Mutations at the designed interface between a helical minibinder and a DUF336-domain-containing protein from Dikarya

The target is a DUF336-domain-containing protein from Dikarya, and the sequence shown may be one domain of it. Every structure and every binding effect described here is computed; nothing has been measured, and whether any of these designs binds in reality is unknown.

Target sequence: MATRSVPNLSSEAAAVAANAAQEKAKSMGIDFNIAIVDASLYLLHFVRMPNAKLTSIDISINKAFTAAGHRVPTATYSTGTKNFLPGGPGYGIHNSNGGRFTLIGGGVPVQIDGQVVGAIGVSTGTPAQDVEVAQAGVDAINAWIKRREGSKL

The binder is a minibinder of 94 residues, and the design from which all the others descend is the following.

Starting design: HSDLSPEELRRLAEQASAMAIWALRHMGERGVRRFLRAAGYDLEEVEEIIRVMREWIREARNSGDDSEENREMIRVMERVLEILREYYEELRNQ

Predicted complex (target, then binder):
């Protein structure tokens, strides 16, 4: 076959993730920027909670872009490694993709049936806090799928 | 790159171990392999990650926690350890 199909996260699933991420953020007492892209790297959903940092709007979108495009959490590039710091063999990767490649933790892939179909990017908190909020969104997508699968049975 | 102090190497390995566990639980074995390749660990770093994983498995087994949650965590860590050993061999043969 000269072509192949690529599953992309739906806008409806993105809204489910955004709502859950916001609920998690409220429980933490922190406002975040929350961005969700599909596997083709198109922005599906974006929410700025009122007190989220304005300068982290682009950062959240770029975290989602990076996690979906490279199919790993963005924390991979900044946690538990020195490879992407000055002197490391991967230094300069952040200049790729027009400067959109983001090393800061808080971008998390969404995987369904073994395929990365999109990603969530969260910014304003610490990288660990950003990941917690993103993970709540991922978990909500998976729970939503299970409920829909169960209702068909 | 192995110019890390013992303390820095240990901290790197603990963080990497936690990320590998997360990757297995949420993205499966291919996700773990993608993570390891993307992070670019060298042989010394992979050896230390393996050491951490063995220690964490031992601690979980000896905890006295008989819950299904603990048993599942042990299974996840054992699978990550297996993938780490395979990855170590891959790097050694380059």
């Amino acid at each position: 076959m000269a072509t192949r199909s690529v599953p992309n996260l739906s806008s409806e699933a993105a809204a489910v993730a955004a709502n859950a991420a916001q609920e998690k953020a409220k429980s933490m007492g922190i406002d975040f920027n929350i961005a969700i892209v599909d596997a083709s790297l198109y922005l599906l959903h974006f929410v700025r909670m009122p007190n989220a940092k304005l300068t982290s709007i682009d950062i959240s979108i770029n975290k989602a872009f990076t996690a979906a495009g490279h199919r790993v959490p963005t924390a991979t590039y900044s946690t538990g490694t020195k490879n992407f710091l000055p002197g490391g063999p991967g230094y300069g990767i952040h200049n790729s993709n027009g400067g959109r490649f983001t090393l800061i933790g808080g971008g998390v892939p969404v995987q369904i049936d073994g395929q990365v179909v999109g990603a969530i990017g969260v910014s304003t908190g610490t990288p660990a806090q950003d990941v917690e909020v993103a993970q709540a969104g991922v978990d909500a997508i998976n729970a939503w799928i299970k409920r829909r699968e169960g209702s068909k049975l | 790159h192995s110019d890390l102090s013992p303390e820095e190497l240990r901290r790197l390995a603990e963080q990497a171990s936690a990320m590998a566990i997360w990757a297995l639980r949420h993205m499966g074995e291919r996700g773990v392999r993608r993570f390891l390749r993307a992070a670019g660990y060298d042989l010394e770093e992979v050896e230390e990650i393996i050491r951490v994983m063995r220690e964490w498995i031992r601690e979980a087994r000896n905890s006295g926690d008989d819950s299904e949650e603990n048993r599942e965590m042990i299974r996840v860590m054992e699978r990550v350890l297996e993938i780490l050993r395979e990855y170590y061999e891959e790097l050694r043969n380059q």

In its modelled complex, the starting design meets the target with its first two helices and the loops beside them. The target offers a loop at Arg71 to Pro73, the start of a helix at Ala75 to Tyr77, a long loop from Ser78 to Pro86, strand residues around Val108 to Gln111, and Gln135 on another helix. Near the binder's N-terminus, Leu4 lies against the target's Lys82 and Glu8 forms a salt bridge with it. Further along helix 1, Leu12 and Gln15 face Thr79, Gly80 and Thr81, Met19 lies over Ala75 and Thr76, and Trp22 covers Pro73 and Val108 while hydrogen bonding to Gln135. At the end of that helix, Met27 rests on Pro109 and Gln111, and its backbone hydrogen bonds to Gln111. On helix 2, the side chain of Arg34 hydrogen bonds to the backbone of Arg71 and to Gln111, although the two arginines carry like charges. Ala38 sits close to Val72 and Tyr77, and the backbone of Ala39 hydrogen bonds to Thr81 and Asn83.

Each design below is made from the incumbent, the best design so far by prediction, and replaces it only if it is predicted to bind better.

The first design carries tyrosine in place of Leu4, tyrosine in place of Met27 and valine in place of Gly28, and it shows strongly reduced predicted binding to the target. In the incumbent, Leu4 touches Lys82, Met27 covers Pro109 and Gln111, and Gly28, in the loop between the helices, has only marginal contact with Gln111. The model finds no dependable placement for the variant, so its new contacts cannot be read. All three replacements are bulkier, and crowding is a possible cause, but the mutations come together and none can be singled out. The starting design remains the incumbent.

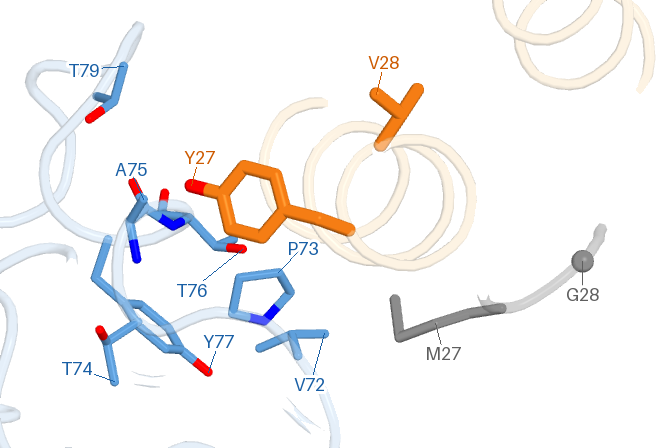
Close-up of tyrosine in place of Met27 and valine in place of Gly28, laid onto the earlier design's pose, with the old side chains in gray, the new ones in orange and target residues including Val72, Pro73, Ala75 and Thr76 in blue. Each close-up shows one of several predicted models, with close polar atoms joined by dashes; the text goes by what most predictions agree on, which may be fewer bonds.

Isoleucine in place of Arg34 is a predicted loss for binding. Arg34, on helix 2, reaches the backbone of Arg71 and the side chain of Gln111 through hydrogen bonds. Isoleucine is nonpolar and can form none of these with its side chain, which probably outweighs any relief from removing a positive charge near Arg71. The variant has no reliable modelled pose, and the incumbent is kept.

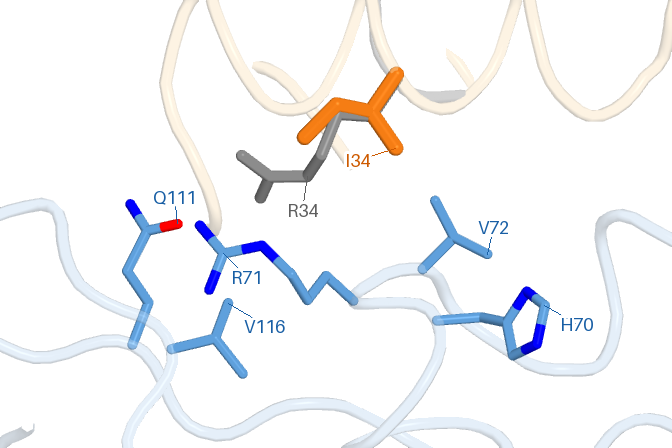
Close-up of isoleucine in place of Arg34, laid onto the earlier design's pose, with target residues His70, Arg71, Val72, Gln111 and Val116.

With arginine in place of Gln15, the binder is now predicted to bind the target more readily. Gln15, on helix 1, hydrogen bonds to the backbone of Gly80 and lies against Thr79 and Gly80. Arg15 hydrogen bonds instead to the backbone of Thr79 and stays in contact with that residue. Elsewhere, Tyr41 and Glu45 gain contacts with Thr81, while the backbone hydrogen bond from Gly40 to Asn83 is lost. The longer, more polar side chain appears well suited to a loop with exposed backbone. This design becomes the incumbent.

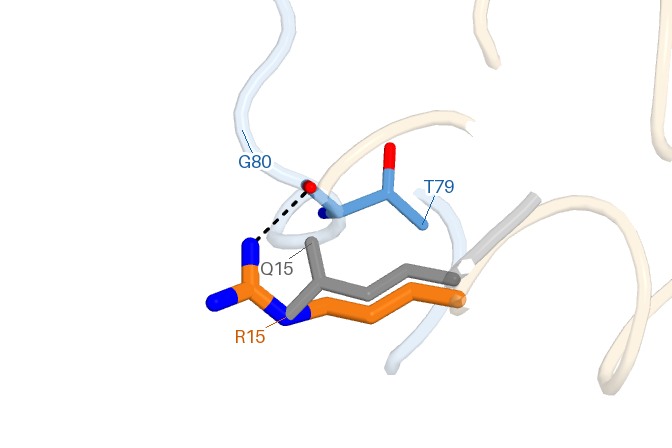
Close-up of arginine in place of Gln15, with target residues Thr79 and Gly80.

Once leucine is introduced in place of Ala23, the binder becomes a much weaker binder by prediction. Ala23 lies on helix 1 next to Trp22, but has no steady contact with the target itself. The model does not place the variant with any certainty. The larger side chain may crowd its surroundings, though the contacts alone do not explain so large a loss. The incumbent, with Arg15, stands.

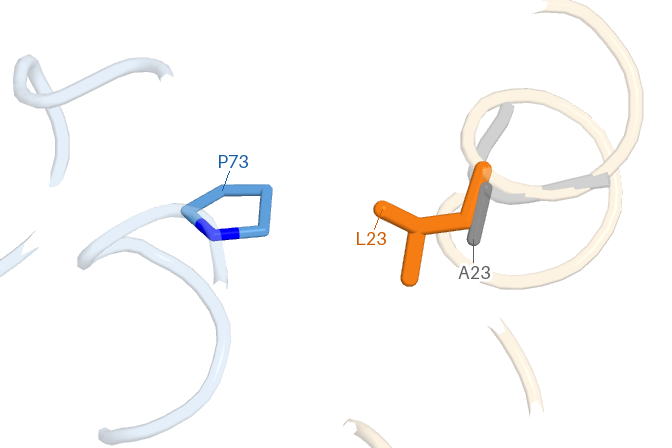
Close-up of leucine in place of Ala23, laid onto the earlier design's pose, with target residue Pro73.

By the model's reckoning, the variant with tryptophan in place of Arg34 is a far weaker binder than the incumbent. The arginine's hydrogen bonds to the Arg71 backbone and to Gln111 are again at stake. Tryptophan is large and aromatic, and it has much less capacity for hydrogen bonding, so extra surface probably does not compensate for the lost polar contacts. No trustworthy pose emerges to show where the ring would go, and the incumbent is unchanged.

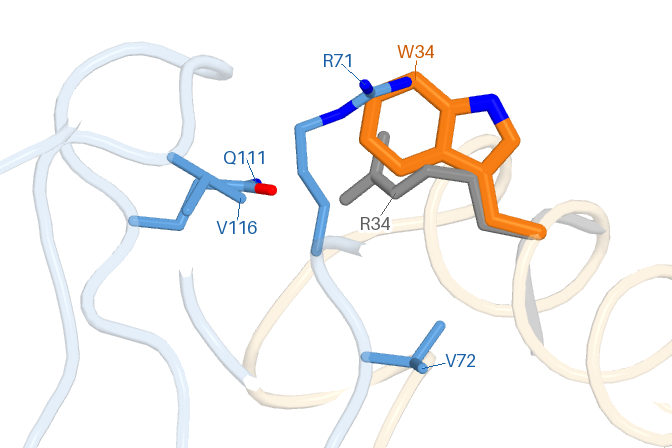
Close-up of tryptophan in place of Arg34, laid onto the earlier design's pose, with target residues Arg71, Val72, Gln111 and Val116.

With methionine in place of Ala38, the binder is predicted to hold the target much less firmly. Ala38 is a small residue on helix 2 that sits directly against Val72 and Tyr77. Methionine is also nonpolar, so polarity is an unlikely cause; its greater size at a close contact is the likelier one. The modelled pose is too uncertain to show how the interface responds. The incumbent carries on with Ala38.

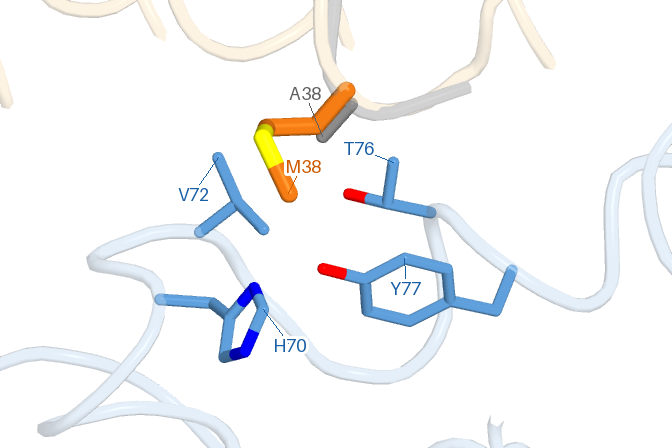
Close-up of methionine in place of Ala38, with target residues His70, Val72, Thr76 and Tyr77.

The variant with leucine in place of Arg34 shows strongly reduced predicted binding to the target. Leucine, like isoleucine, offers a nonpolar side chain where the arginine hydrogen bonds to the Arg71 backbone and to Gln111. The likely cost is the same: polar groups on the target lose their partner. Here too the model gives no firm placement, and the incumbent is retained.

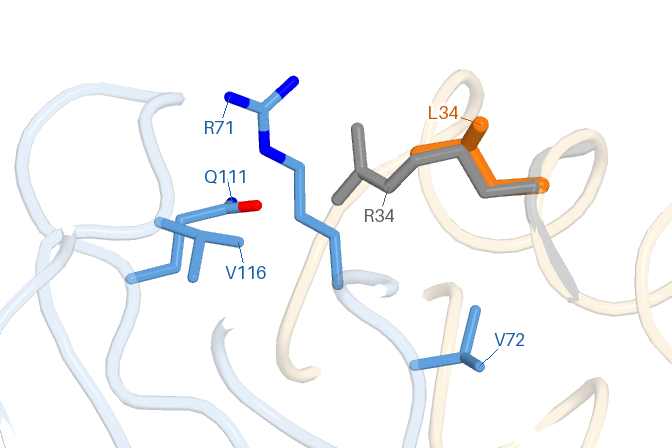
Close-up of leucine in place of Arg34, with target residues Arg71, Val72, Gln111 and Val116.

Phenylalanine in place of Leu4, methionine in place of Ala16 and tyrosine in place of Arg34 are together a large predicted loss for binding. Leu4 touches Lys82, Ala16 is only at the edge of contact with Thr79, and Arg34 makes the hydrogen bonds already described. Tyrosine can hydrogen bond through its hydroxyl group but lacks arginine's charge and its several polar groups, which may contribute. The modelled pose is unreliable, however, and the loss cannot be divided among the mutations. None is carried forward.

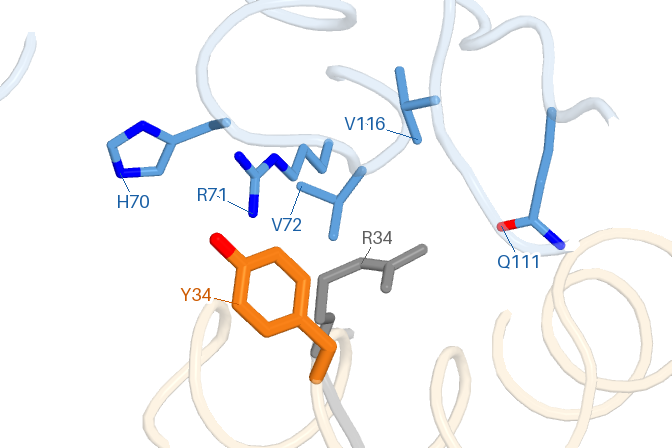
Close-up of tyrosine in place of Arg34, with target residues His70, Arg71, Val72, Gln111 and Val116.

Carrying arginine in place of Asp3, threonine in place of Ala16 and tyrosine in place of Trp22, the binder is predicted to bind the target less readily. Trp22 normally lies against Pro73, Val108 and Gln135 and hydrogen bonds to Gln135. In the variant the binder adopts a different pose, in which Tyr22 touches Asp58, Ile61 and Arg100 and hydrogen bonds to Asn62, while Arg3 and Thr16 have no steady contact. Tyrosine's smaller aromatic surface may hold the original site less well, but the three mutations cannot be separated. The incumbent stays in place.

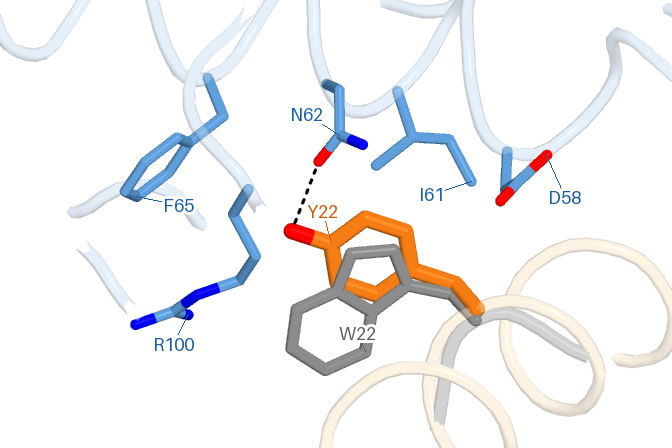
Close-up of tyrosine in place of Trp22, with the old binder laid onto the new pose and target residues Asp58, Ile61, Asn62, Phe65 and Arg100.

Once histidine is introduced in place of Asp3, the binder becomes a much weaker binder by prediction. Asp3 lies in the N-terminal loop, at the margin of contact with Lys82. The mutation removes a negative charge near a positively charged target residue, which is a plausible cost. So slight a contact does not readily account for the size of the loss, and the variant's pose is not well determined. Asp3 remains in the incumbent.

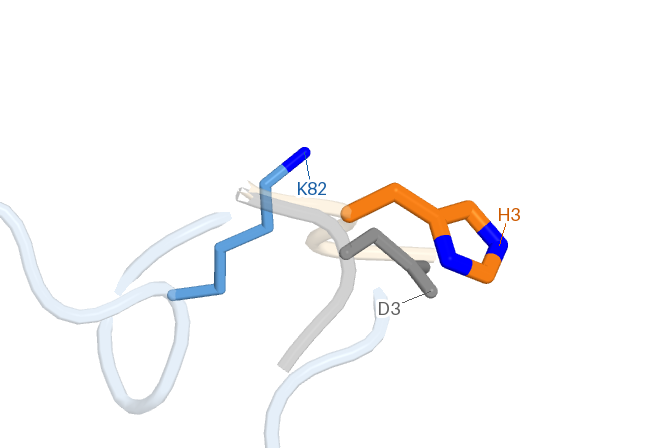
Close-up of histidine in place of Asp3, laid onto the earlier design's pose, with target residue Lys82.

By the model's reckoning, the variant with methionine in place of Leu4 is a far weaker binder than the incumbent. Leu4 rests against Lys82, whereas Met4 finds no steady contact on the target. Further along helix 1, Arg15 loses its packing against Thr79 and Met19 its contact with Pro73. Both side chains at position 4 are nonpolar and similar in size, so simple chemistry does not explain why the change matters so much. The incumbent is not replaced.

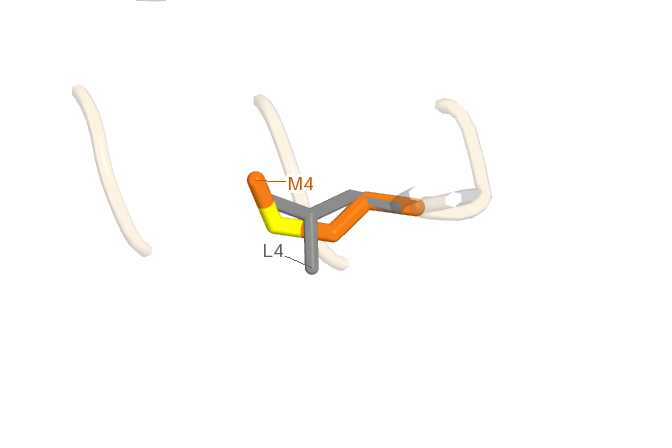
Close-up of methionine in place of Leu4, with the old binder laid onto the new pose and no target residue close enough to be drawn.

With leucine in place of Met19, the binder is predicted to hold the target much more firmly. Met19, in the middle of helix 1, lies against Pro73, Ala75 and Thr76; Leu19 keeps Pro73 and Ala75 but gives up Thr76. Glu45 also gains packing against Lys82. Leucine suits the nonpolar proline and alanine, but so does methionine, and the contacts do not account for the size of the gain. This design, with Arg15 and Leu19, is the new incumbent.

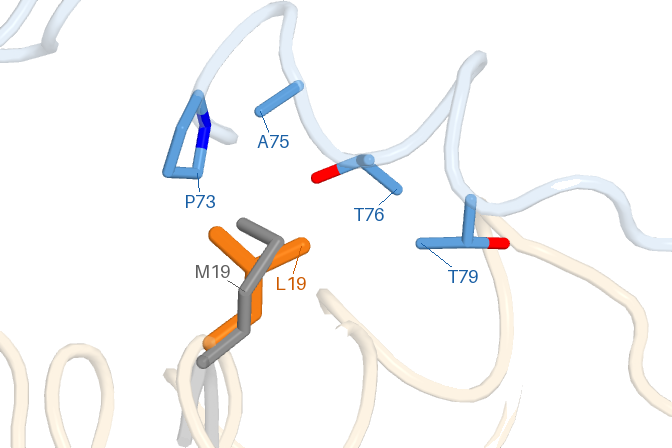
Close-up of leucine in place of Met19, with target residues Pro73, Ala75, Thr76 and Thr79.

The variant with asparagine in place of Asp42 shows reduced predicted binding to the target. Asp42, in the loop before helix 3, forms a salt bridge with Lys82, and Asn42 has no steady contact. Glu44 loses its own salt bridge with Lys82, and Glu45 its contacts with Thr81, while Ala38 regains Tyr77 and the backbone of Gly40 regains its hydrogen bond to Asn83. Asparagine is close to aspartate in size but uncharged, so the missing negative charge is the likely cause. The incumbent keeps Asp42.

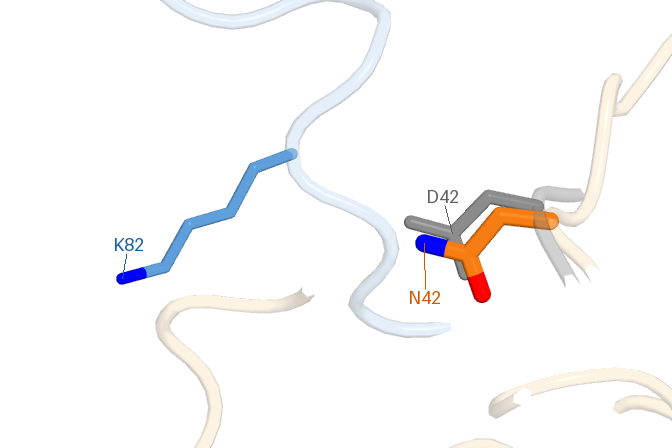
Close-up of asparagine in place of Asp42, with target residue Lys82.

Lysine in place of Arg34 is a large predicted loss for binding. In this incumbent, Arg34 hydrogen bonds to the backbone of Arg71 and packs against that residue. Lysine keeps the positive charge, yet it finds no steady contact and the whole binder moves to a different pose. Charge alone therefore seems insufficient here; arginine's additional hydrogen-bonding groups probably matter. The mutation is not carried forward.

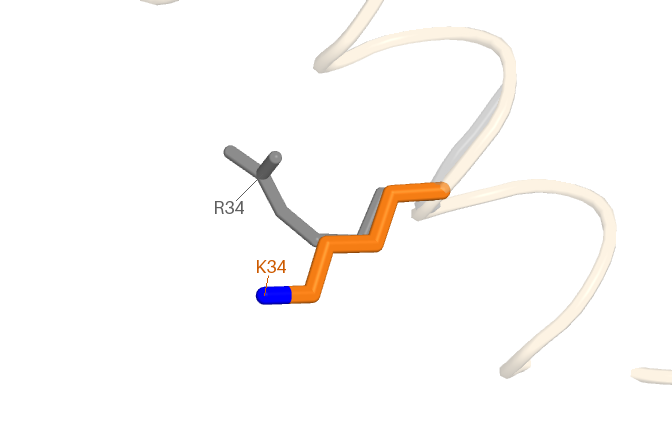
Close-up of lysine in place of Arg34, with the old binder laid onto the new pose and no target residue close enough to be drawn.

Carrying threonine in place of Trp22, the binder is predicted to bind the target far less readily. The tryptophan covers Pro73, Val108 and Pro109 and also hydrogen bonds to Gln135. Thr22 touches only Asp58, in a different pose. Threonine is probably too small to replace the broad aromatic surface that lies over these nonpolar residues. The incumbent retains Trp22.

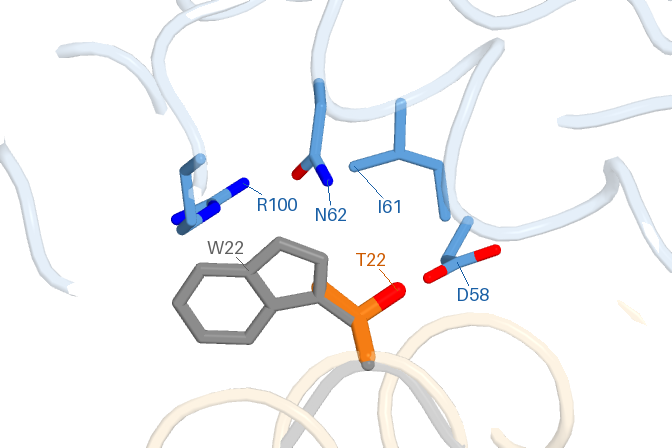
Close-up of threonine in place of Trp22, with the old binder laid onto the new pose and target residues Asp58, Ile61, Asn62 and Arg100.

Once glutamate is introduced in place of Arg34, the binder becomes a much weaker binder by prediction. A negative charge might be expected to suit the neighbouring Arg71 of the target, but Glu34 makes no steady contact and the pose shifts. Glutamate cannot offer arginine's hydrogen-bonding groups to the Arg71 backbone, and this probably outweighs the more favourable charge. The incumbent holds.

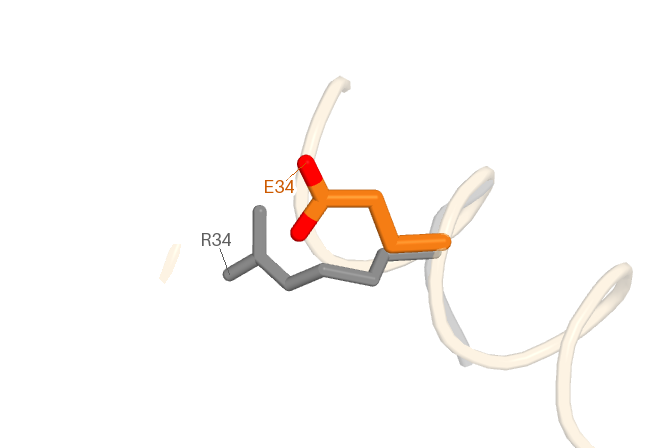
Close-up of glutamate in place of Arg34, with the old binder laid onto the new pose and no target residue close enough to be drawn.

By the model's reckoning, the variant with asparagine in place of Met27 is a far weaker binder than the incumbent. Met27 ends helix 1 against Pro109 and Gln111, with its backbone hydrogen bonded to Gln111. In the variant the binder sits differently, and Asn27 hydrogen bonds to Arg100 instead. The shorter, polar side chain is probably a poor match for the nonpolar proline. Met27 stays in the incumbent.

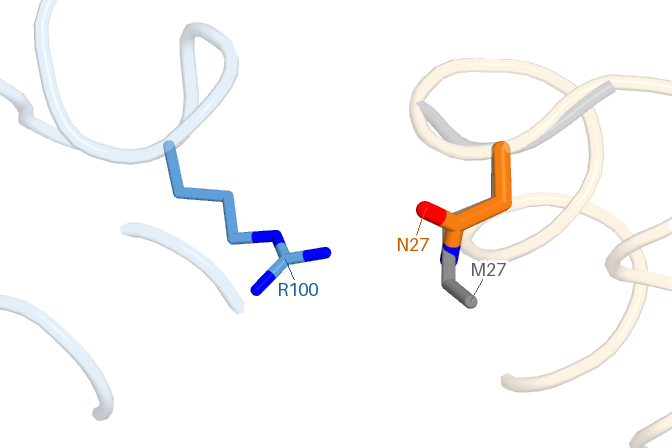
Close-up of asparagine in place of Met27, with the old binder laid onto the new pose and target residue Arg100.

With valine in place of Leu12, aspartate in place of Arg37 and arginine in place of Glu47, the binder is predicted to hold the target more firmly. Val12 keeps the contacts that Leu12 makes with Thr79, Gly80 and Thr81, so the smaller nonpolar side chain still serves at this point on helix 1. Residues 37 and 47 have no steady contact with the target before or after, and Met27 loses its packing against Pro109. The contacts do not explain the gain, which belongs to the three mutations jointly. All three are carried forward.

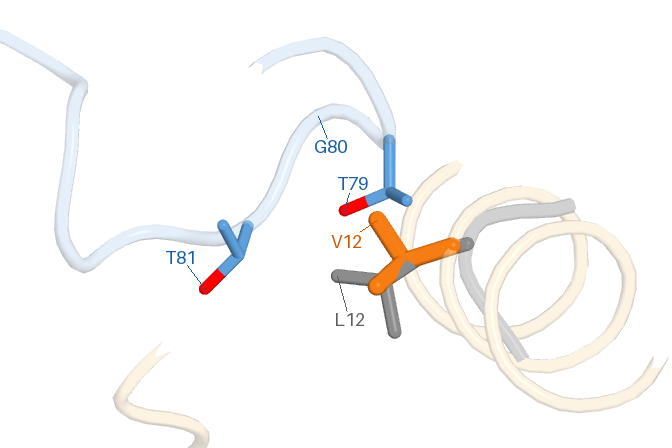
Close-up of valine in place of Leu12, with target residues Thr79, Gly80 and Thr81.

This last design is the best of the series, and is predicted to bind far better than the starting design. It differs from it by valine at position 12, arginine at 15, leucine at 19, aspartate at 37 and arginine at 47.

Final design: HSDLSPEELRRVAERASALAIWALRHMGERGVRRFLDAAGYDLEEVREIIRVMREWIREARNSGDDSEENREMIRVMERVLEILREYYEELRNQ

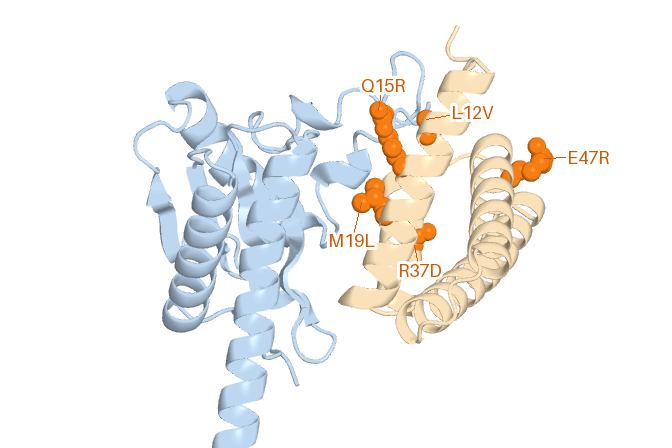
The whole final complex, with the target in pale blue, the binder in pale orange and the side chains that differ from the starting design as orange spheres.

Taken together, the predictions favor a binder that presents different chemistry to each part of this site. The clearest requirement is arginine at position 34, beside the target's Arg71 and Gln111. Nonpolar, aromatic, negatively charged and even lysine side chains are all predicted to do worse there, although tyrosine appears only alongside other mutations. Hydrogen bonding to the Arg71 backbone seems to be worth more than avoiding the like charge.

Along helix 1, the predictions favor a broad aromatic residue at position 22, over Pro73, Val108 and Pro109. Threonine fares far worse; tyrosine also does worse, but only in company. Position 19 favors leucine over methionine against Pro73 and Ala75, and position 15 favors arginine over glutamine beside the Thr79 backbone. Methionine is the better choice at position 27 when compared with asparagine, while tyrosine there is not isolated. Valine is acceptable at position 12, but its own contribution is unknown.

Around the target's Lys82, the predictions favor negative charge. The case is strongest for Asp42, whose loss also disturbs Glu44 and Glu45, and more tentative for Asp3, whose contact is marginal. Leu4 should be kept next to the same lysine, since methionine alone is predicted to be much worse, for reasons the contacts leave open.

Finally, small residues on the helices deserve caution. Larger side chains at positions 23 and 38 each bring a large predicted loss, even though Ala23 does not steadily touch the target. What the predictions advise against, then, is adding bulk at these alanines, giving up arginine at position 34, shrinking the aromatic residue at position 22, or removing negative charge near Lys82.